# Nanobody substitutions against phosphoribosyl-AMP cyclohydrolase

The target is phosphoribosyl-AMP cyclohydrolase from *Streptomyces griseus* subsp. *griseus*.

Target sequence: MTSTPGATPPASSLDPAVAARLKRGADGLVPAIAQQYDTGEVLMLGWMDDEALHRTLTTGRCTYWSRSRQEYWVKGDTSGHVQHVKSVALDCDADTVLVKVDQTGAACHTGDRTCFDADALPLGK

Starting nanobody, numbered sequentially along the chain: QLQLVESGGGLVQAGGSMRLSCAASRNIIYALMGWHRQAPGKQRELVAKILRTRIDYADSVKGRFTISRDNTKNTVYLQMNSLKVEDTAVYYCAAGFKDADGPYWGQGTQVTVSS

Modelled complex:
Amino acid sequence: MTSTPGATPPASSLDPAVAARLKRGADGLVPAIAQQYDTGEVLMLGWMDDEALHRTLTTGRCTYWSRSRQEYWVKGDTSGHVQHVKSVALDCDADTVLVKVDQTGAACHTGDRTCFDADALPLGK
Amino acid sequence: QLQLVESGGGLVQAGGSMRLSCAASRNIIYALMGWHRQAPGKQRELVAKILRTRIDYADSVKGRFTISRDNTKNTVYLQMNSLKVEDTAVYYCAAGFKDADGPYWGQGTQVTVSS
């Protein structure tokens, strides 16, 4: 009998005062919204554990946790569509991260500027 | 790790048809799947892409090529009709995921269109 290998969150160097404030989901992750710092456009939503947040705070490059690949990824390392970090904030109950970034090129894997450009839902009336 | 395996390429007469397949080693339902091509001495170019309900084609292939997918087989197809010598290239399958930086690529399949 075989089972899927489990994943455990890596150890993190995140400031303990920040870590103590986070309200994480059951998987140890918080959603992270990337917003263009000057236009205010919402670019995408990704996921962070403590270490992804730490790297985002300390490297100037927005860093996410990939749920599907179970590894960290730095936005732009392969594509060149870099997210340079301008500021980071927690929402009011600390269960969501807002990262204001300077986004080079397209934020979405679709080639669109944002991940929300392609599939608008109609409003009812 | 995602594996993409292209098949179906080969030699075809101008005006003919060919169907390429790209088999993925895991679920591609939410992936942006695409076909790109690179002719000798040229840059790689997008041919067609499909994400859920959205399909886009390069202008040079509209009306001649059709991208489709079979999610039960994790396979994407490119039906190429009315082939031209200019369609001669290595055709690459690509898969993009929201939570990955940059696409995964297959190794490519050669399509040669003779006049």

All structures and binding effects here are computed predictions, not measurements.

## Round 1: R54→K

Should R54→K be adopted in CDR2, the target is predicted to be held about as tightly as before. Lysine keeps the positive charge, and neither version settles into a reliable pose, so there are no contacts to compare. The starting sequence remains the baseline.

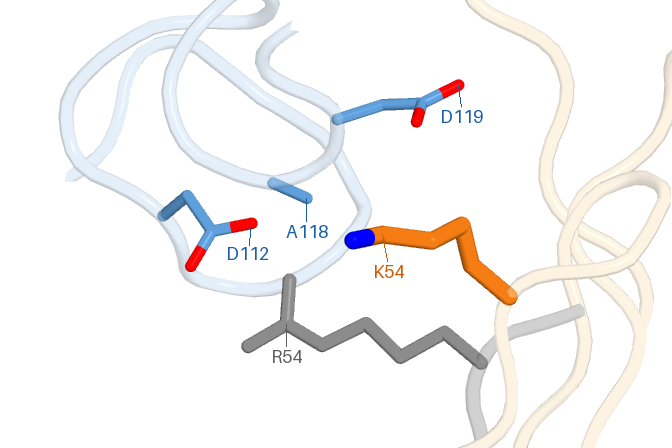
R54→K, with the old side chain in gray, the new one in orange, and target D112, A118 and D119 in blue. Here and below, any dashes link polar atoms that lie close in one sampled model; the text counts only contacts that most of the models share.

## Round 2: L32→Y

Predicted affinity following L32→Y in CDR1 turns out essentially unchanged. The larger, aromatic side chain leaves the binder's placement uncertain and is not kept.

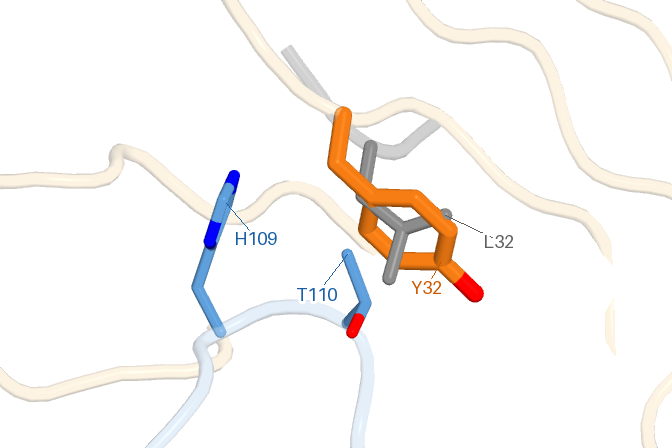
L32→Y beside target H109 and T110.

## Round 3: L32→V/R54→K

Assuming the binder acquires L32→V/R54→K, the complex is expected to be about as stable as before. Pairing a shorter CDR1 side chain with the CDR2 lysine still yields no dependable pose, and the baseline stands.

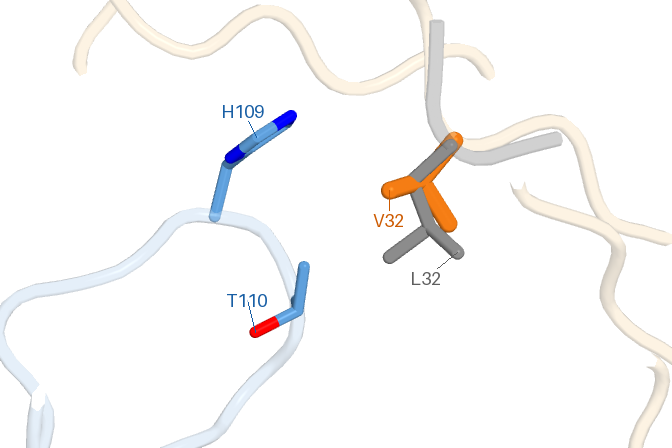
L32→V beside target H109 and T110.

## Round 4: K98→N

In the K98→N variant, modelled binding is slightly weaker than in the baseline. This CDR3 substitution trades a long, charged side chain for a short amide. Neither design docks convincingly, so contacts cannot explain the dip. K98 stays.

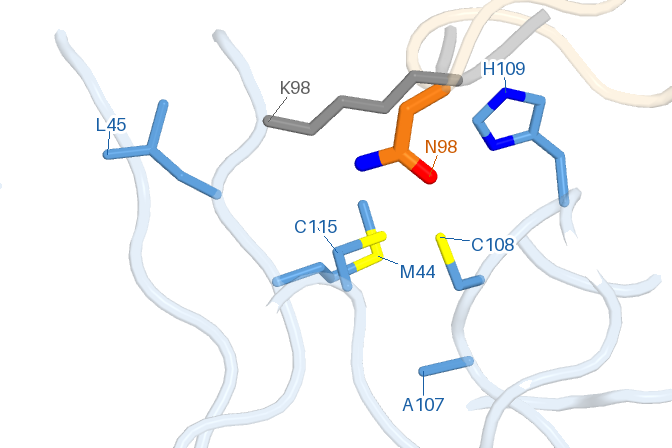
K98→N among target M44, L45, A107, C108, H109 and C115.

## Round 5: K98→Q/A100→Y

Should K98→Q/A100→Y be adopted in CDR3, the target is predicted to be held slightly more tightly. The pair becomes the baseline.

A credible pose now emerges. Binder Q98 hydrogen-bonds to the backbone of target A107 and H109 and to the H109 side chain, while nestling against C108, H109 and C115. Binder Y100 rests on target R69. Glutamine reaches one carbon farther than asparagine and can both donate and accept hydrogen bonds, which may suit this target loop. The gain cannot, however, be assigned to either substitution alone.

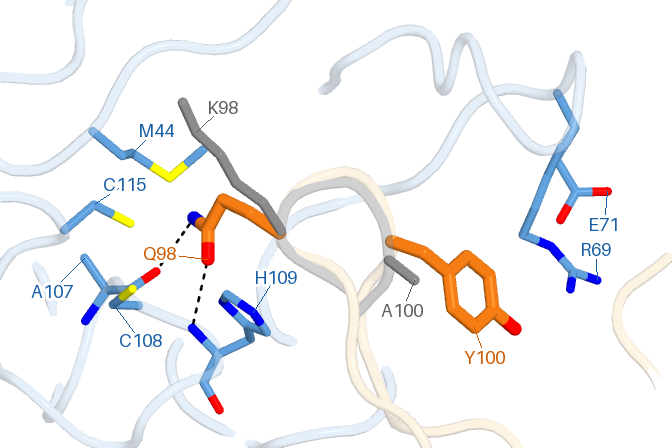
K98→Q/A100→Y with target residues including R69, A107, C108, H109 and C115.

## Round 6: Y30→N/Y104→E

Computed affinity following Y30→N/Y104→E turns out higher, and both substitutions are carried forward.

In CDR1, Y30 only grazes target H109, whereas N30 hydrogen-bonds to it through the binder's backbone. In CDR3, Y104 lies against target R69 and hydrogen-bonds to it, while E104 forms a salt bridge instead. Elsewhere, binder R26 gains a hydrogen bond to target S68, and binder G96 loses its backbone bond to target H109. Charge pairing with the arginine is a plausible benefit, though this round does not separate it from the CDR1 change.

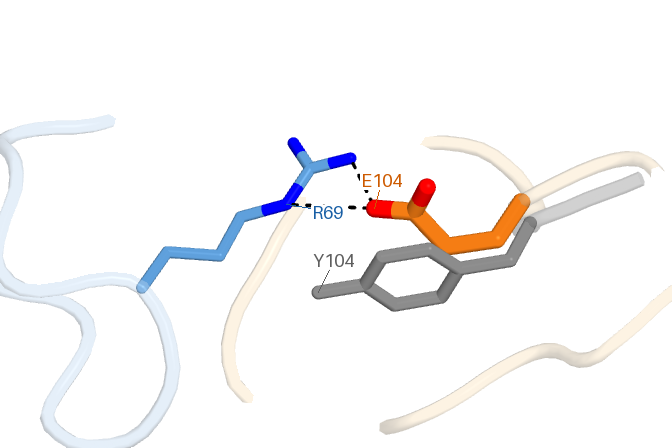
Y104→E beside target R69.

## Round 7: D99→Y/Y100→I

Assuming the binder acquires D99→Y/Y100→I in CDR3, the complex is expected to be far less stable. The baseline is retained.

Binder D99 uses its backbone to hydrogen-bond with target strand residues S66 and W73, and also bonds to the backbone and side chain of target S68. Binder Y100 leans on target R69. With both replaced, the binder can no longer be placed reliably. A bulky tyrosine may not fit the aspartate's polar niche, but losing the ring at position 100 could also matter.

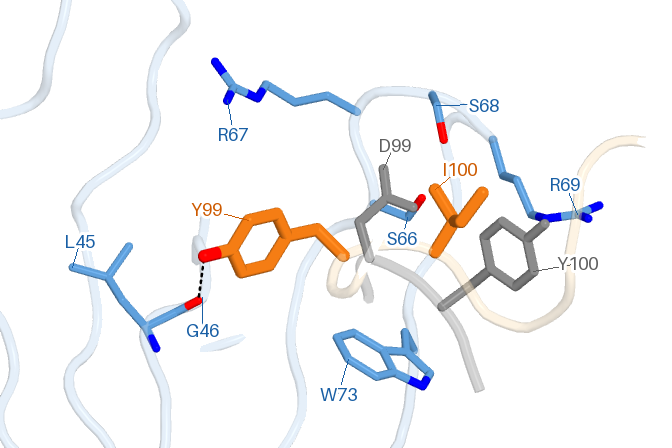
D99→Y/Y100→I with target residues including S66, S68, R69 and W73.

## Round 8: L32→V/P103→K

In the L32→V/P103→K variant, predicted binding is about as strong as in the baseline, so neither substitution is kept.

Binder position 32 shifts its packing from target H109 to T110, and CDR3 position 103 has no lasting target contact in either form. Binder F97 and Y100 gain backbone hydrogen bonds to target H109, and binder R52 meets target D119. Hydrogen bonds are lost from binder R26 to target S68 and from binder N30 and Q98 to target H109. These changes may simply cancel.

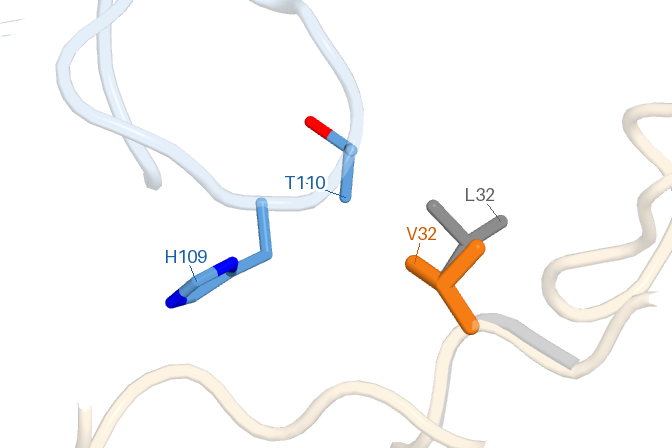
L32→V with target H109 and T110.

## Round 9: L32→V

Should L32→V be adopted alone, the target is expected to be held about equally tightly. Binder L32 touches target H109, while the branched valine touches both H109 and T110. Binder G96 regains its backbone bond to target H109, and binder R26 loses its bond to target S68. The broader packing brings no clear advantage, and the baseline keeps leucine.

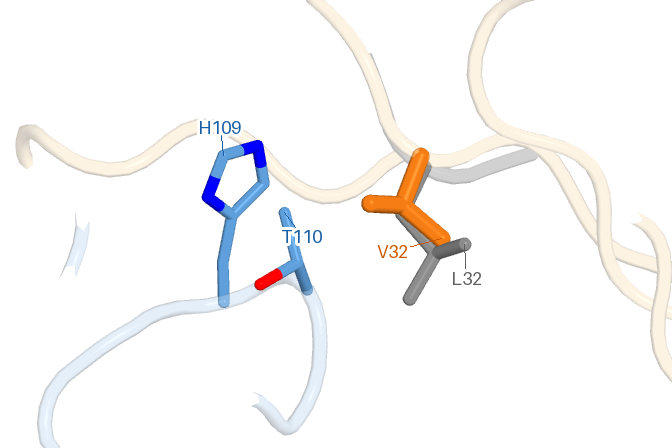
L32→V next to target H109 and T110.

## Round 10: L32→V/L51→T

Predicted affinity following L32→V/L51→T turns out higher, making this the new baseline.

Binder V32 again spans target H109 and T110. In CDR2, T51 sits against target T110 as leucine does, and binder R54 gains a hydrogen bond to the T110 backbone. Because L32→V alone is neutral on the same baseline, L51→T makes the difference, at least alongside valine. The smaller, more polar threonine may let CDR2 settle closer to this target loop.

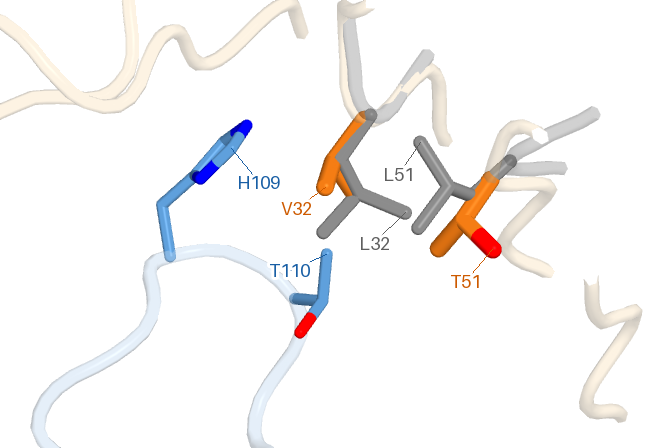
L32→V/L51→T with target H109 and T110.

## Round 11: T53→K/E104→Y

Assuming the binder acquires T53→K/E104→Y, the modelled complex will be less stable. Both substitutions are dropped.

In CDR2, T53 touches target D119, while K53 adds a salt bridge to it and reaches A118. Binder Y104 packs and hydrogen-bonds with target R69 but cannot reproduce the glutamate's salt bridge. Binder Y100 gains contacts with target E71 and W73, and binder T51 loses touch with target T110. The added contacts apparently fail to repay what is lost at R69 or T110.

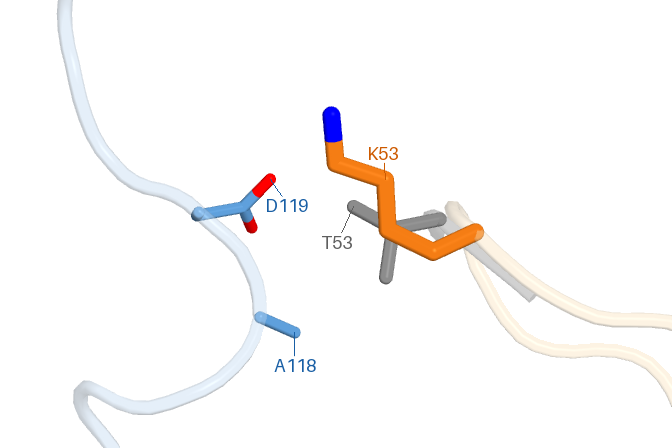
T53→K beside target A118 and D119.

## Round 12: P103→K

In the P103→K variant, computed binding is slightly stronger than in the baseline, and the lysine is carried forward. Neither residue engages the target consistently, so contacts do not explain the gain. Altered CDR3 flexibility or charge might help, but any benefit seems to depend on context, since the pair in round 8 shows none.

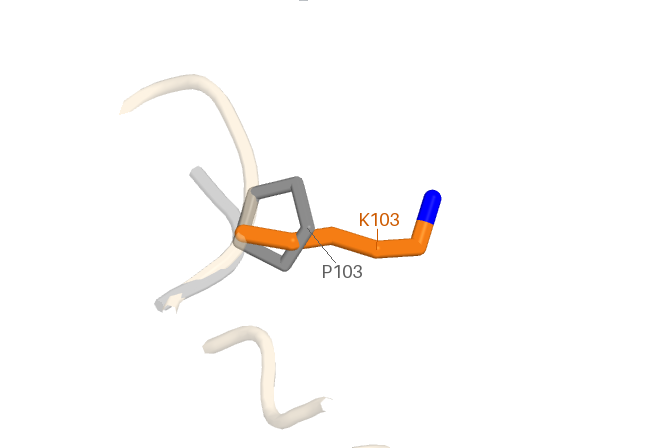
P103→K, with no target residue near enough to be drawn.

## Round 13: V32→A/Q98→K

Should V32→A/Q98→K be adopted, the target is predicted to be held slightly more weakly. The baseline is unchanged.

Binder A32 still touches target H109 but no longer reaches T110, and binder R54 loses its bond to the T110 backbone. Binder K98 stays against target H109 and C115, but exchanges glutamine's hydrogen bonds with A107 and H109 for bonding to the L45 backbone. Either substitution could loosen the hold on this loop.

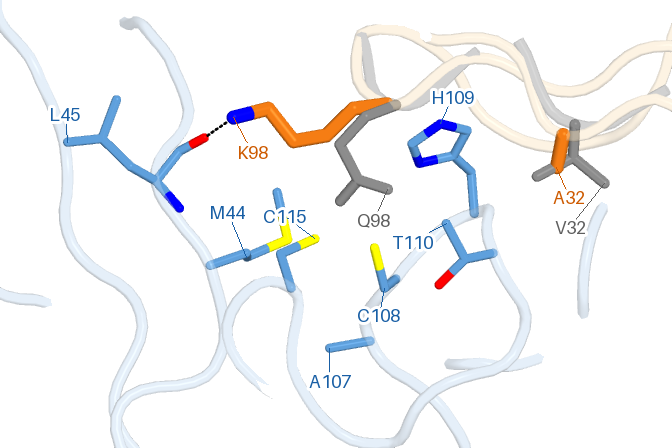
V32→A/Q98→K with target residues including L45, A107, H109, T110 and C115.

## Round 14: Y100→L/D101→H

Modelled affinity following Y100→L/D101→H in CDR3 turns out far lower, and the pair is discarded.

Binder D101 tucks against target W73, G76, T78 and S79, hydrogen-bonding to the backbone from G76 through S79 and to the S79 side chain. A compact carboxylate suits such a cradle of backbone amides, and histidine is probably a poor replacement. The variant has no trustworthy pose. As in round 7, binder Y100 is also removed from target R69, so the aspartate's role is not isolated.

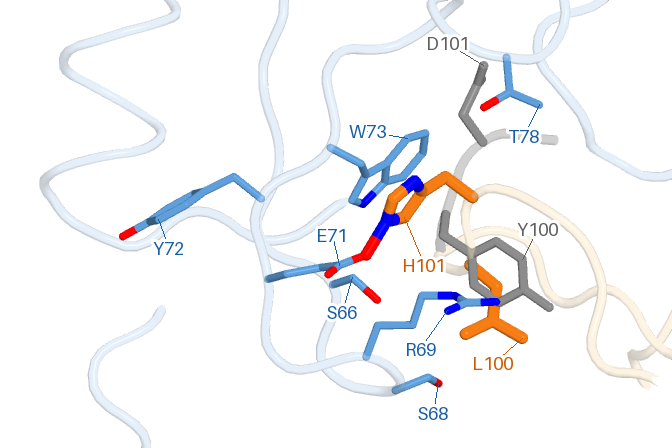
Y100→L/D101→H with target residues including R69, E71, W73 and T78.

## Round 15: R26→S/Q98→H

Assuming the binder acquires R26→S/Q98→H, the complex is predicted to be less stable. Neither substitution is retained.

In CDR1, R26 merely brushes target S68, and serine makes no persistent contact. Binder H98 touches target M44 and bonds to the L45 backbone, giving up glutamine's network around A107, H109 and C115. New contacts from binder Q1, D99 and Y100 to target R69, R67 and W73, respectively, do not compensate. Losing Q98 seems the likelier cause, in line with round 13, though R26→S may contribute.

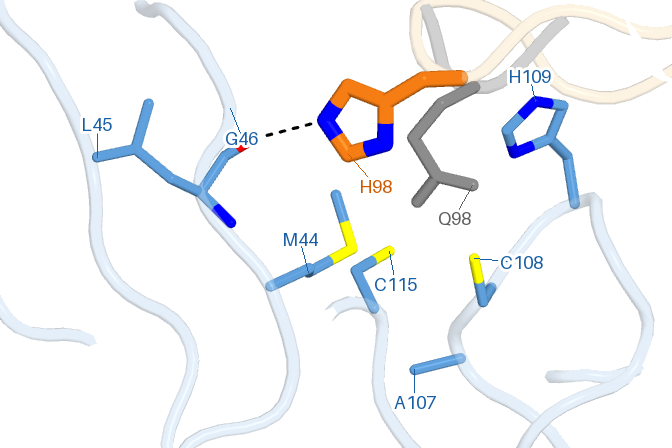
Q98→H with target residues including M44, L45, A107, H109 and C115.

## Round 16: R54→K/E104→Y

In the R54→K/E104→Y variant, predicted binding is weaker than in the baseline, which stays in place.

Binder K54 preserves the salt bridge with target D112 but lacks arginine's bond to the T110 backbone. Binder Y104 offers target R69 a hydrogen bond in place of a salt bridge. Binder K49 and D99 also lose bonds to the backbone of target T110 and S68, respectively, while binder Q1 gains one to target R69 and CDR2 packing shifts around target A118 and D119. Both substitutions remove polar interactions, so either may be responsible.

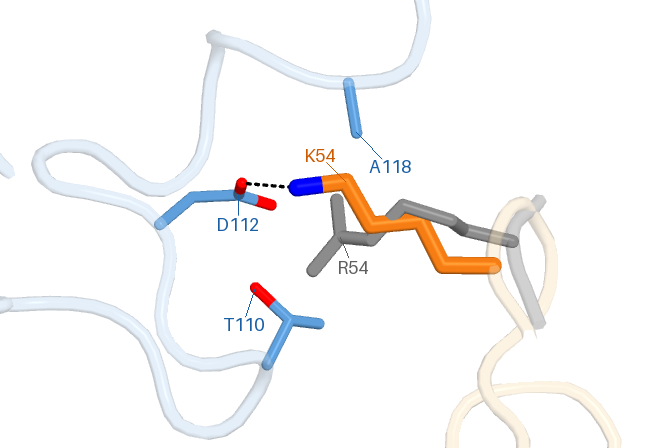
R54→K with target T110, D112 and A118.

## Round 17: G102→D/E104→Y

Should G102→D/E104→Y be adopted in CDR3, the target is expected to be held slightly more weakly. The pair is not kept.

Binder G102 hardly reaches target T78, whereas D102 packs against it and forms a hydrogen bond. Binder Y104 lies on target R69 without a salt bridge. Binder Q1 gains contacts with target S68 and R69, and binder D101 loses its bond to the target S79 side chain. Every pair containing E104→Y fares worse, which suggests that the charge matters, although none isolates it.

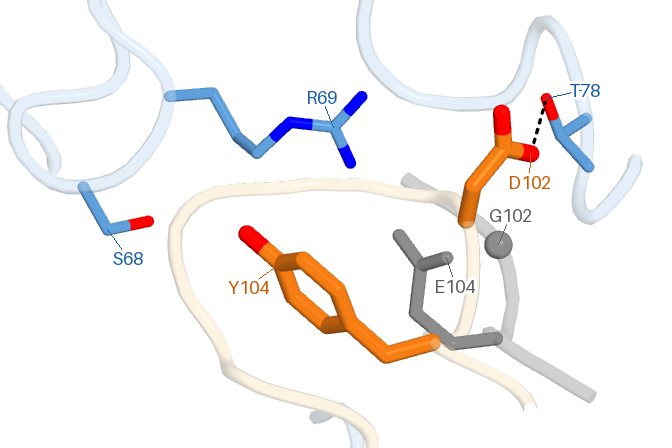
G102→D/E104→Y with target S68, R69 and T78.

## Final design: Y30→N/L32→V/L51→T/K98→Q/A100→Y/P103→K/Y104→E

The best design overall is the baseline set in round 12. It is predicted to bind far better than the starting nanobody, with moderate confidence in the modelled interface.

Final sequence: QLQLVESGGGLVQAGGSMRLSCAASRNIINAVMGWHRQAPGKQRELVAKITRTRIDYADSVKGRFTISRDNTKNTVYLQMNSLKVEDTAVYYCAAGFQDYDGKEWGQGTQVTVSS

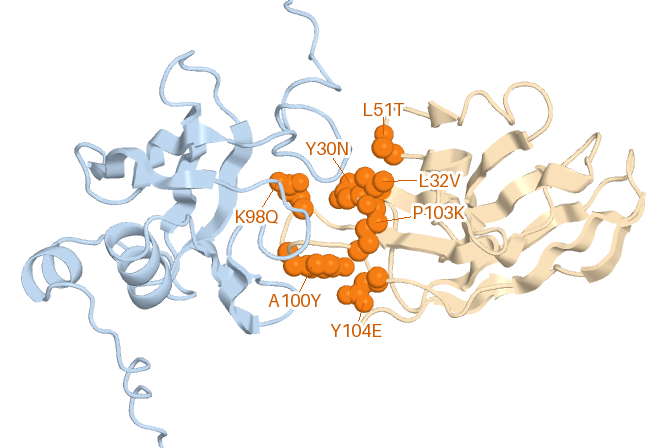
The final complex, with the target in pale blue, the binder in pale orange and side chains that differ from the start as orange spheres.

## What this target wants from a binder

The predictions favor a largely polar CDR3 that hydrogen-bonds to the target's backbone. This means glutamine at binder position 98 for the target's A107–H109 segment, aspartate at 99 for target S66, S68 and W73, and aspartate at 101 for the target's G76–S79 loop. Target R69 is best served by a tyrosine ring at binder position 100 and a negative charge at 104. Lysine at 103 is mildly favored without a steady contact.

Around target H109 and T110, the models favor modest side chains: binder N30, V32 and T51. The rest of CDR2 supplies positive charge, with binder R52 and R54 pairing with target D119 and D112, respectively, and binder K49 and R54 bonding to the target T110 backbone.

The predictions argue most strongly against replacing binder D99 or D101 with a bulky ring while making Y100 aliphatic. They also disfavor variants that give up Q98 or E104, even when new contacts appear elsewhere. Most of this evidence comes from paired substitutions, so preferences at single positions remain inferences.